Mutating an antibody Fv against a DUF6894 domain-containing protein

Target, DUF6894 domain-containing protein: MSLYFFRISQGRYSGAADQPYEFANRETAWNELTAVCSDLIGGISKSLQQGAEWQMELLDEAKQPVFRIRLVSEAVG

Starting Fv, numbered sequentially along each chain: VH: EVQLVQSGAEVKKPGSSVKVSCKASGGLFFADYFSWVRQAPGQGLEWMGGILVVLGETNYAQKFQGRVTITADESTSTAYMELSSLRSEDTAVYYCARLGLGSSERYPSWGQGTLVTVSS VL: NFMLTQPHSVSESPGKTVTISCTRSSGSIGSGDVYWYQQRPGSAPTTVIYRGTERPSGVPDRFSGSIDSSSNSASLTISGLKTEDEADYYCQSSDDSGDIWVFGGGTKLTVL

Co-folded model of the target and the binder:
């Protein structure tokens, strides 16, 4: 069992969890991060359209990033 | 399994405010969406608003805009709903409902309800 | 904003089948997840159908949900009715982002 923190940020905004969560292993924590990210995309779509970059991170117990998902949108044409 | 326990019943005077709590256990509080729903005696369910904890992002039903404030405290895993300028028609059972982001069985869990009675 | 319209009441005999409709006034019924809640007198609601058709663990398989795009509606079907199914039933959906919730007016099911 290992402890991880979740962190979400957009530009200078950051919404980090204050408490860690326990998972069986890093892969399980990664799967949870991606499931949360998938559910959040609809809720942040307008912000992405306005040029914001969102990051969703998994942090270890020392609050160092171990996984990161970046969400960026770009108008083409 | 997520359990939601709400604060106890309250009796309030018109013009005052009430703050109802909803403590979550189990699940990832950080990744939760909390919705507040009320039910006046003999009436249906009425959505008041909700909060996505991770973003601190709130949305309120137009009827309650300006009178309702929804917050969350990660350190205690507790969501709150405060309704101000209470009137007798605000007498209702107030429910919290929790929808966990990233859950494979993604459906709302409900608190037990909090009766708020507004009377002189 | 949209509305969800349900019949005010339905009744049926034990062992029979009842269907409760939930019609969306504008926009597509399929643009948001549809939930069905059961509420017995004096109790909090409980989820009996989510995502239009899925059953939570512990909910009997005689409860089923469906979506009909042509009538822009969702339906809750309860087969093999039991007296314990007598309750109020609410449908609920949300806007495209999931931020705004809309409830139907509720349907009182009487099992005679």
């Amino acid at each position: 069992m290992s402890l991880y923190f979740f962190r979400i940020s957009q530009g200078r905004y950051s919404g980090a969890a204050d408490q860690p969560y326990e998972f069986a292993n890093r892969e399980t924590a990664w799967n949870e991060l991606t499931a949360v990210c998938s559910d959040l995309i609809g809720g942040i779509s307008k912000s992405l359209q306005q040029g914001a970059e969102w990051q969703m991170e998994l942090l270890d117990e020392a609050k160092q990033p171990v996984f990161r998902i970046r969400l960026v949108s770009e108008a083409v044409g | 399994e997520v359990q939601l326990v709400q604060s106890g019943a309250e009796v309030k005077k018109p013009g005052s405010s009430v703050k109802v709590s909803c403590k979550a256990s189990g699940g990832l509080f950080f990744a939760d969406y909390f919705s507040w729903v009320r039910q006046a005696p003999g009436q249906g369910l009425e959505w008041m608003g909700g909060i996505l904890v991770v973003l601190g992002e709130t949305n309120y039903a137009q009827k309650f805009q300006g009178r309702v404030t929804i917050t969350a405290d990660e350190s205690t895993s507790t969501a709150y709903m405060e309704l101000s300028s209470l009137r007798s028609e605000d007498t209702a059972v107030y429910y919290c409902a929790r929808l966990g982001l990233g859950s494979s069985e993604r459906y709302p869990s409900w608190g037990q309800g909090t009766l708020v009675t507004v009377s002189s | 904003n949209f509305m969800l319209t349900q019949p005010h009441s339905v009744s049926e005999s034990p062992g029979k089948t009842v269907t409760i409709s939930c019609t969306r006034s504008s926009g597509s019924i399929g643009s948001g997840d549809v939930y069905w809640y059961q509420q017995r007198p004096g109790s909090a609601p409980t989820t009996v159908i989510y995502r239009g058709t899925e059953r939570p663990s512990g909910v009997p398989d005689r409860f089923s949900g469906s979506i009909d795009s042509s009538s822009n509606s969702a339906s809750l079907t309860i087969s093999g009715l039991k007296t314990e199914d007598e309750a109020d039933y609410y449908c609920q959906s949300s806007d495209d982002s999931g931020d705004i919730w809309v409830f139907g007016g509720g349907t009182k099911l009487t099992v005679l």

All structures and binding outcomes here come from computation rather than experiment.

1. The first mutation is heavy R106K, in CDR-H3, where the arginine lies against target D39 and forms a salt bridge with it. Introduce it and what you get is a large improvement in predicted binding. Lysine gives up the packing but keeps the salt bridge, and heavy S103 gains backbone and side-chain hydrogen bonds to target E32. The smaller cation may let the loop settle against both acidic residues. This becomes the working design.

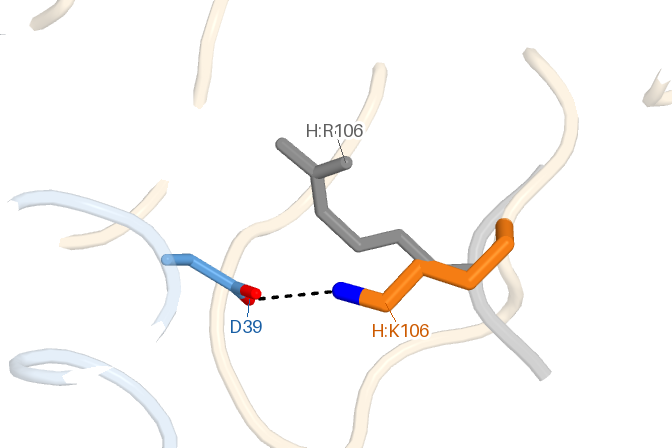
Heavy R106K beside target D39, with the old side chain gray, the new one orange and the target blue. Throughout, dashed lines are the polar contacts of just the one model drawn; the discussion ignores those that don't recur across predictions.

2. Heavy V54E changes a CDR-H2 valine that rests against target I8 and L40. This variant is expected to bind much more weakly than the working design. It has no reliable bound position, probably because a carboxylate is costly to bury between hydrophobic side chains. Valine stays.

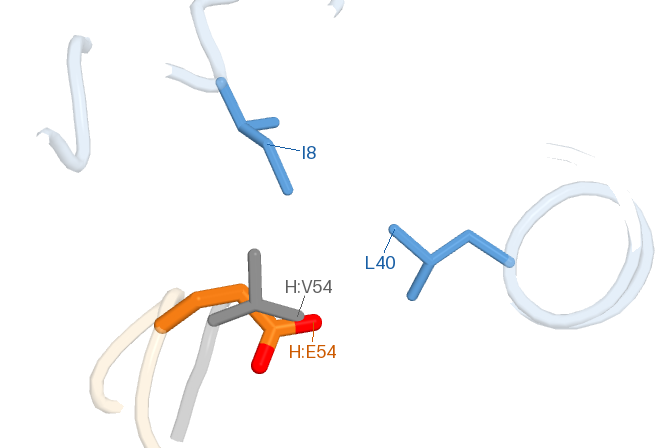
Heavy V54E with target I8 and L40.

3. Heavy L101F replaces a CDR-H3 leucine that contacts target D39 and L40. The variant should, by prediction, bind less tightly. Phenylalanine reaches the same residues, but heavy L55 loses its contact with target L40. The ring may crowd a surface that the two loops share, and leucine is kept.

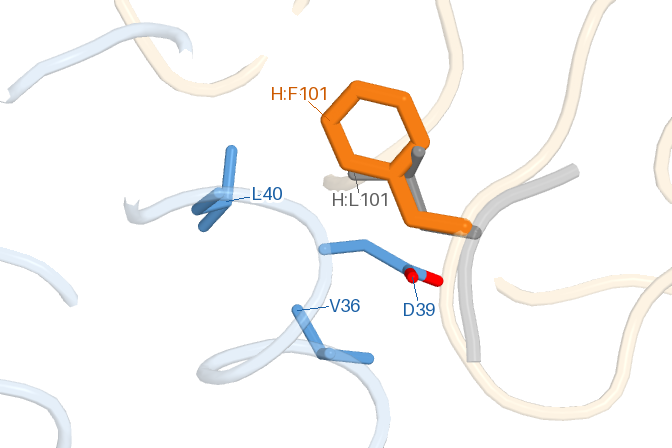
Heavy L101F with target V36, D39 and L40.

4. Next is heavy L28Y+S103V. The CDR-H1 leucine sits against target Y21 and E32, and the serine hydrogen-bonds to that same glutamate. Introduce the pair and predicted binding declines sharply. The modelled complex is too uncertain to give contacts, and both mutations are dropped. Valine lacks serine's hydroxyl and tyrosine adds bulk, so either could be responsible.

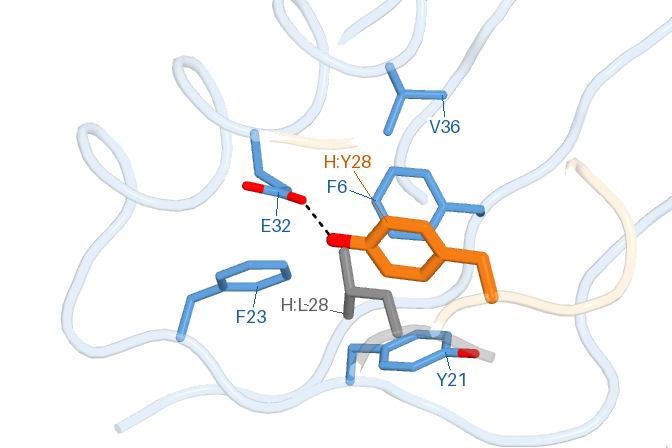
Heavy L28Y with target F6, Y21, F23, E32 and V36.

5. Heavy L28Y+G102K+S103Y alters the same two neighbours of target E32, plus a CDR-H3 glycine whose backbone hydrogen-bonds to target D39. The variant is predicted to show much weaker binding. No dependable arrangement emerges, and the working design stands. Large side chains may not fit where CDR-H3 meets the target helix, although the three effects cannot be separated.

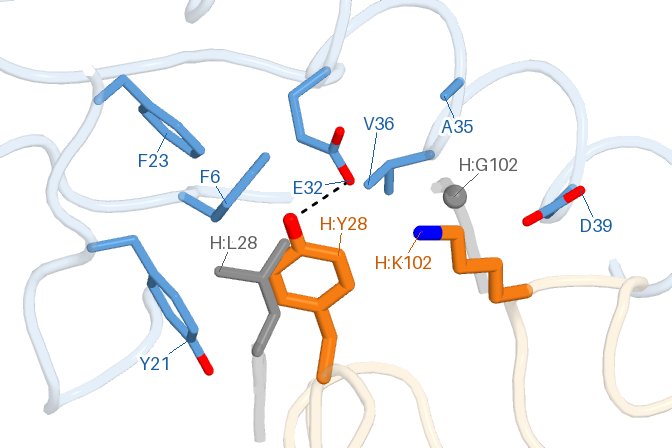
Heavy L28Y+G102K with target F6, Y21, F23, E32, A35, V36 and D39.

6. Heavy F29Y+G102A changes a CDR-H1 phenylalanine that only grazes target Q19 and Y21, along with the glycine bonded to target D39. The variant is predicted to bind far less tightly. Its placement is uncertain, and it is set aside. Even a methyl group might disturb the glycine's close approach, but the new tyrosine hydroxyl could also contribute.

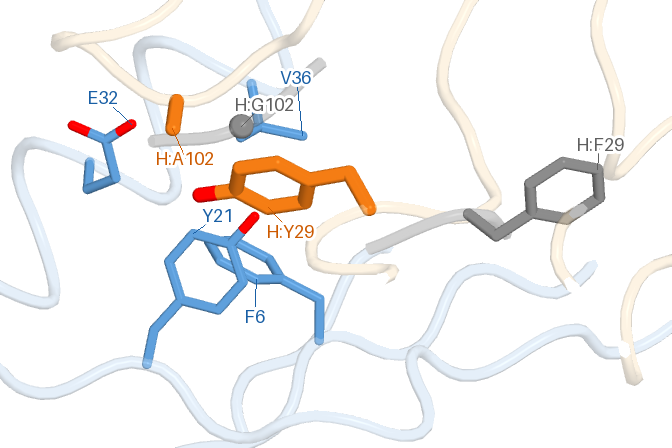
Heavy F29Y+G102A with target F6, Y21, E32 and V36, the old binder superimposed on the new pose.

7. In heavy L28K+L52F+S103R, the first leucine contacts target Y21 and E32, the second brushes target L40 from CDR-H2, and the serine bonds to target E32. Make these changes and the result is a steep fall in computed binding. There is no trustworthy pose, and none of the mutations is kept. Adding cations near an acid is apparently not enough, perhaps because they displace useful packing and short hydrogen bonds.

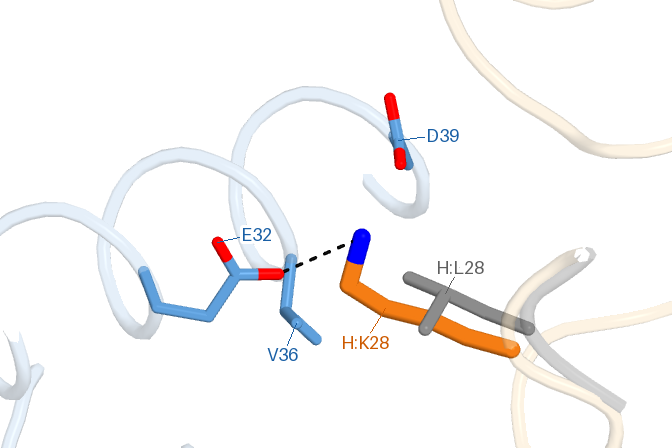
Heavy L28K with target E32, V36 and D39, the old binder superimposed on the new pose.

8. Heavy S103G+S104H+K106R replaces the serine bonded to target E32, an adjacent serine with no lasting target contact, and the lysine paired with target D39. The variant is expected to show much weaker binding. It cannot be placed with confidence and is discarded. Removing the hydroxyl and restoring arginine plausibly undo the gain of design 1, while histidine's part is unknown.

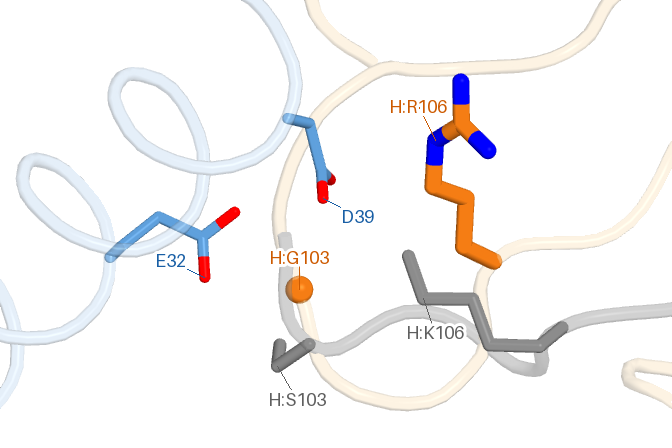
Heavy S103G+K106R with target E32 and D39.

9. Heavy P108F + light W101Y changes residues in CDR-H3 and CDR-L3, neither in steady contact with the target. This variant should, as modelled, bind about as well as the working design. The new residues also make no steady contact, which may explain the tolerance. Heavy E74, in the framework, stops touching target A17 at no apparent cost. The working design is unchanged.

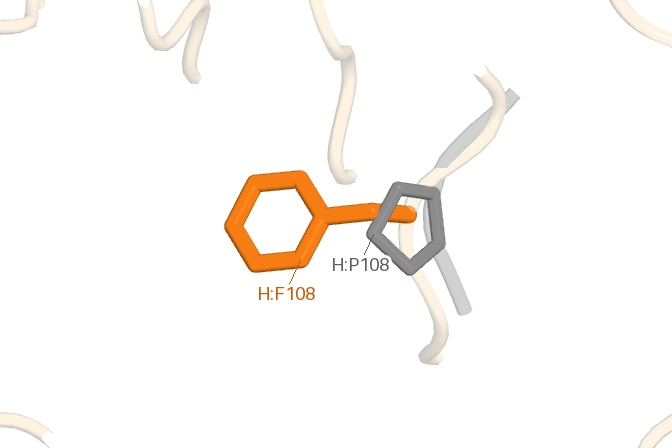
Heavy P108F, with no target residue near enough to draw.

10. Heavy F30M replaces a CDR-H1 residue that nestles among target F6, I8, A17 and Y21 and bonds to that tyrosine through its backbone. Introduce it and you get a large decline in predicted binding. The complex is no longer well defined. Methionine is hydrophobic too, so the flat, rigid ring is probably what suits this partly aromatic patch. Phenylalanine stays.

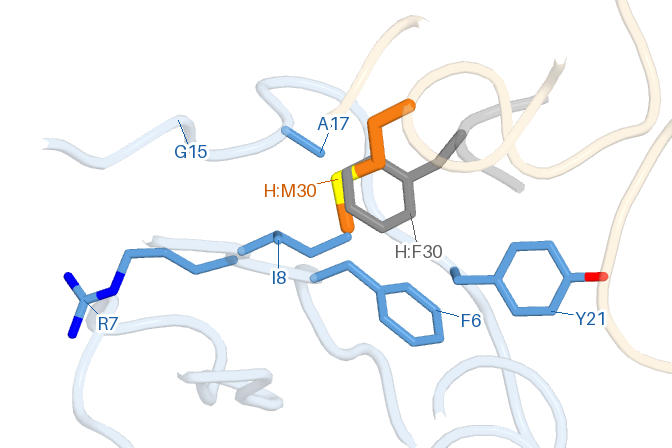
Heavy F30M with target F6, R7, I8, G15, A17 and Y21.

11. Heavy G102H changes only the glycine whose backbone bonds to target D39. Binding is expected to be much weaker than in the working design. No convincing pose is found, and glycine is retained. Together with the lysine and alanine of designs 5 and 6, this suggests that the site lacks room for a side chain or needs glycine's backbone freedom.

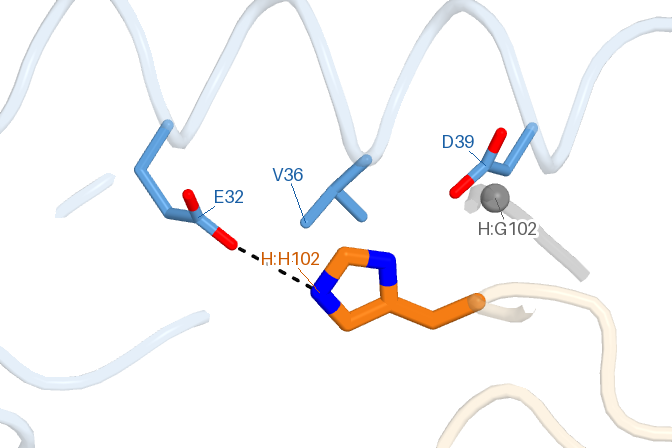
Heavy G102H with target E32, V36 and D39, the old binder superimposed on the new pose.

12. Heavy D32S+S104E+P108F alters one CDR-H1 and two CDR-H3 residues, none with a persistent target contact. The variant should, by prediction, bind more tightly. The replacements make no steady contacts either, and heavy E74 again leaves target A17, so the contacts do not explain the gain. Loop shape or charge distribution may be involved. All three mutations enter the working design.

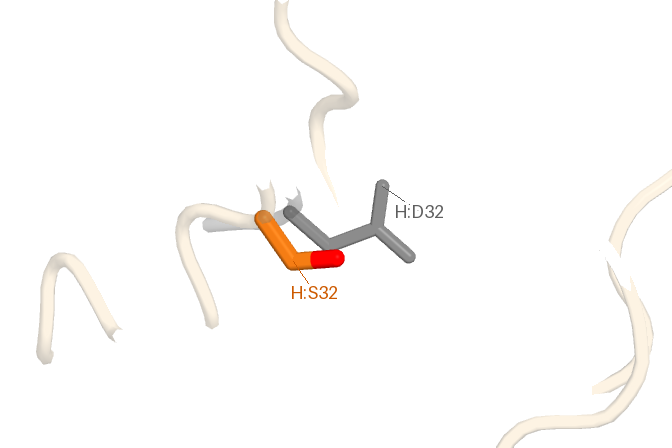
Heavy D32S, with no target residue near enough to draw.

13. Heavy V53T + light S31G changes residues in CDR-H2 and CDR-L1 that do not consistently touch the target. Introduce both and computed binding improves. Neither new residue engages the target steadily, so the effect is presumably indirect and cannot be assigned to one of them. Both are carried forward.

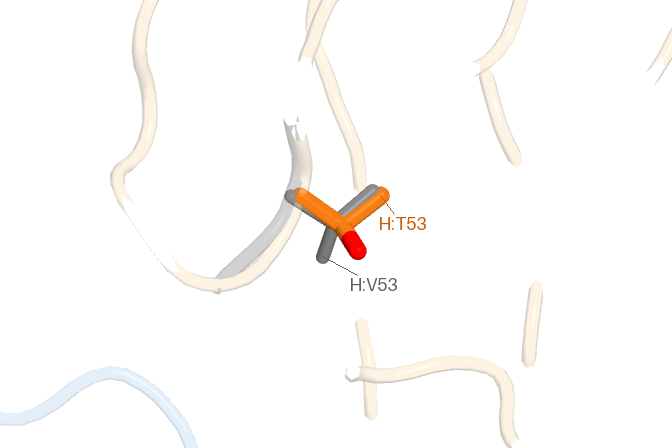
Heavy V53T, with no target residue near enough to draw.

14. Heavy L28P+S103F replaces the leucine lying against target Y21 and E32 and the serine bonded to target E32. This variant is predicted to show far weaker binding. Proline touches only target Y21. Phenylalanine lies against target N31, E32 and A35 and keeps the backbone hydrogen bond, but the side-chain bond is gone, and heavy A31 loses target V36. The new packing seemingly cannot repay these losses, and the pair is dropped.

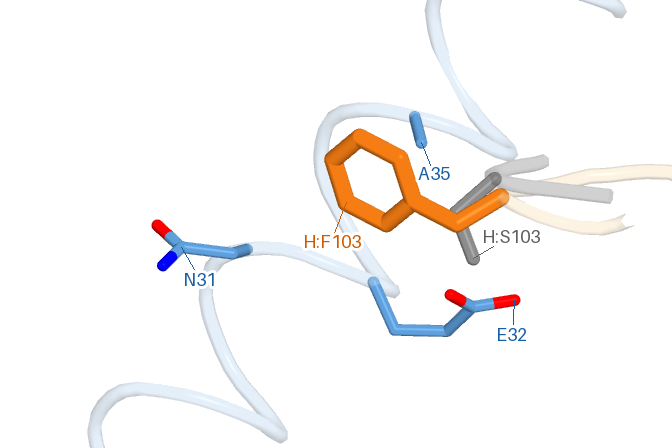
Heavy S103F with target N31, E32 and A35.

15. Heavy L28F+F30Y+A31W enlarges three CDR-H1 residues. The leucine contacts target Y21 and E32, the phenylalanine now contacts target F6 and Y21, and the alanine meets target V36. The variant is predicted to bind less tightly than the working design. Heavy F28 adds target F23, and heavy W31 adds target F6. Heavy Y30 keeps target F6 but trades Y21 for G15, A16 and A17, hydrogen-bonding to the target backbone at I8 and G15. Meanwhile, hydrogen bonds from heavy F29 to target Y21 and from heavy S77 to target Q19 disappear, as does heavy L55's contact with target I44. The extra bulk probably shifts the binder, gaining local contacts at the expense of others. These mutations are not kept.

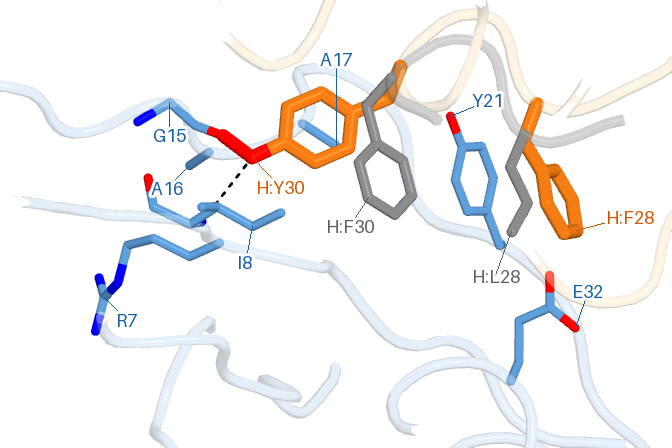
Heavy L28F+F30Y with target R7, I8, G15, A16, A17, Y21 and E32.

The best overall is design 13, which carries heavy D32S+V53T+S104E+R106K+P108F and light S31G. Its predicted binding is far better than that of the starting Fv, and its interface is modelled with moderate confidence.

Final sequence: VH: EVQLVQSGAEVKKPGSSVKVSCKASGGLFFASYFSWVRQAPGQGLEWMGGILTVLGETNYAQKFQGRVTITADESTSTAYMELSSLRSEDTAVYYCARLGLGSEEKYFSWGQGTLVTVSS VL: NFMLTQPHSVSESPGKTVTISCTRSSGSIGGGDVYWYQQRPGSAPTTVIYRGTERPSGVPDRFSGSIDSSSNSASLTISGLKTEDEADYYCQSSDDSGDIWVFGGGTKLTVL

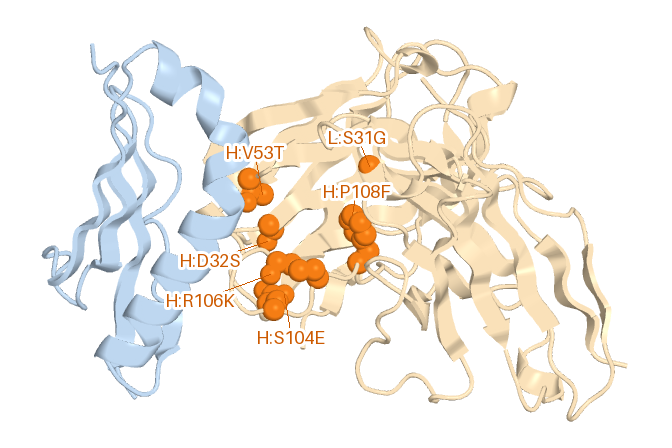
The final complex, with the target pale blue, the binder pale orange and side chains that differ from the start as orange spheres.

For this target, the predictions favor an interface carried by the heavy chain, with hydrophobic packing beside polar bonds to an acidic helix. In CDR-H1, they favor leucine at heavy 28 against target Y21 and E32, phenylalanine at heavy 30 against target F6 and Y21, and alanine at heavy 31 against target V36. Of these, only heavy 30 is tested alone. Aliphatic side chains suit the rest of the hydrophobic surface: heavy V54 on target I8 and L40, heavy L55 on target I44 and W54, and heavy L101 on target D39 and L40. Hydrogen bonds from heavy F29 to target Y21, and from heavy E74 and S77 to target Q19, complete the edge.

At the helix, the favored set is glycine at heavy 102 for a backbone bond to target D39, lysine at heavy 106 for a salt bridge to the same residue, and probably a small hydroxyl side chain at heavy 103 for target E32. The predictions argue against negative charge at heavy 54, losing the ring at heavy 30, adding one at heavy 101, placing a side chain at heavy 102, or enlarging several CDR-H1 contacts at once. With these contacts in place, the further predicted gains come from positions that make no steady contact with the target.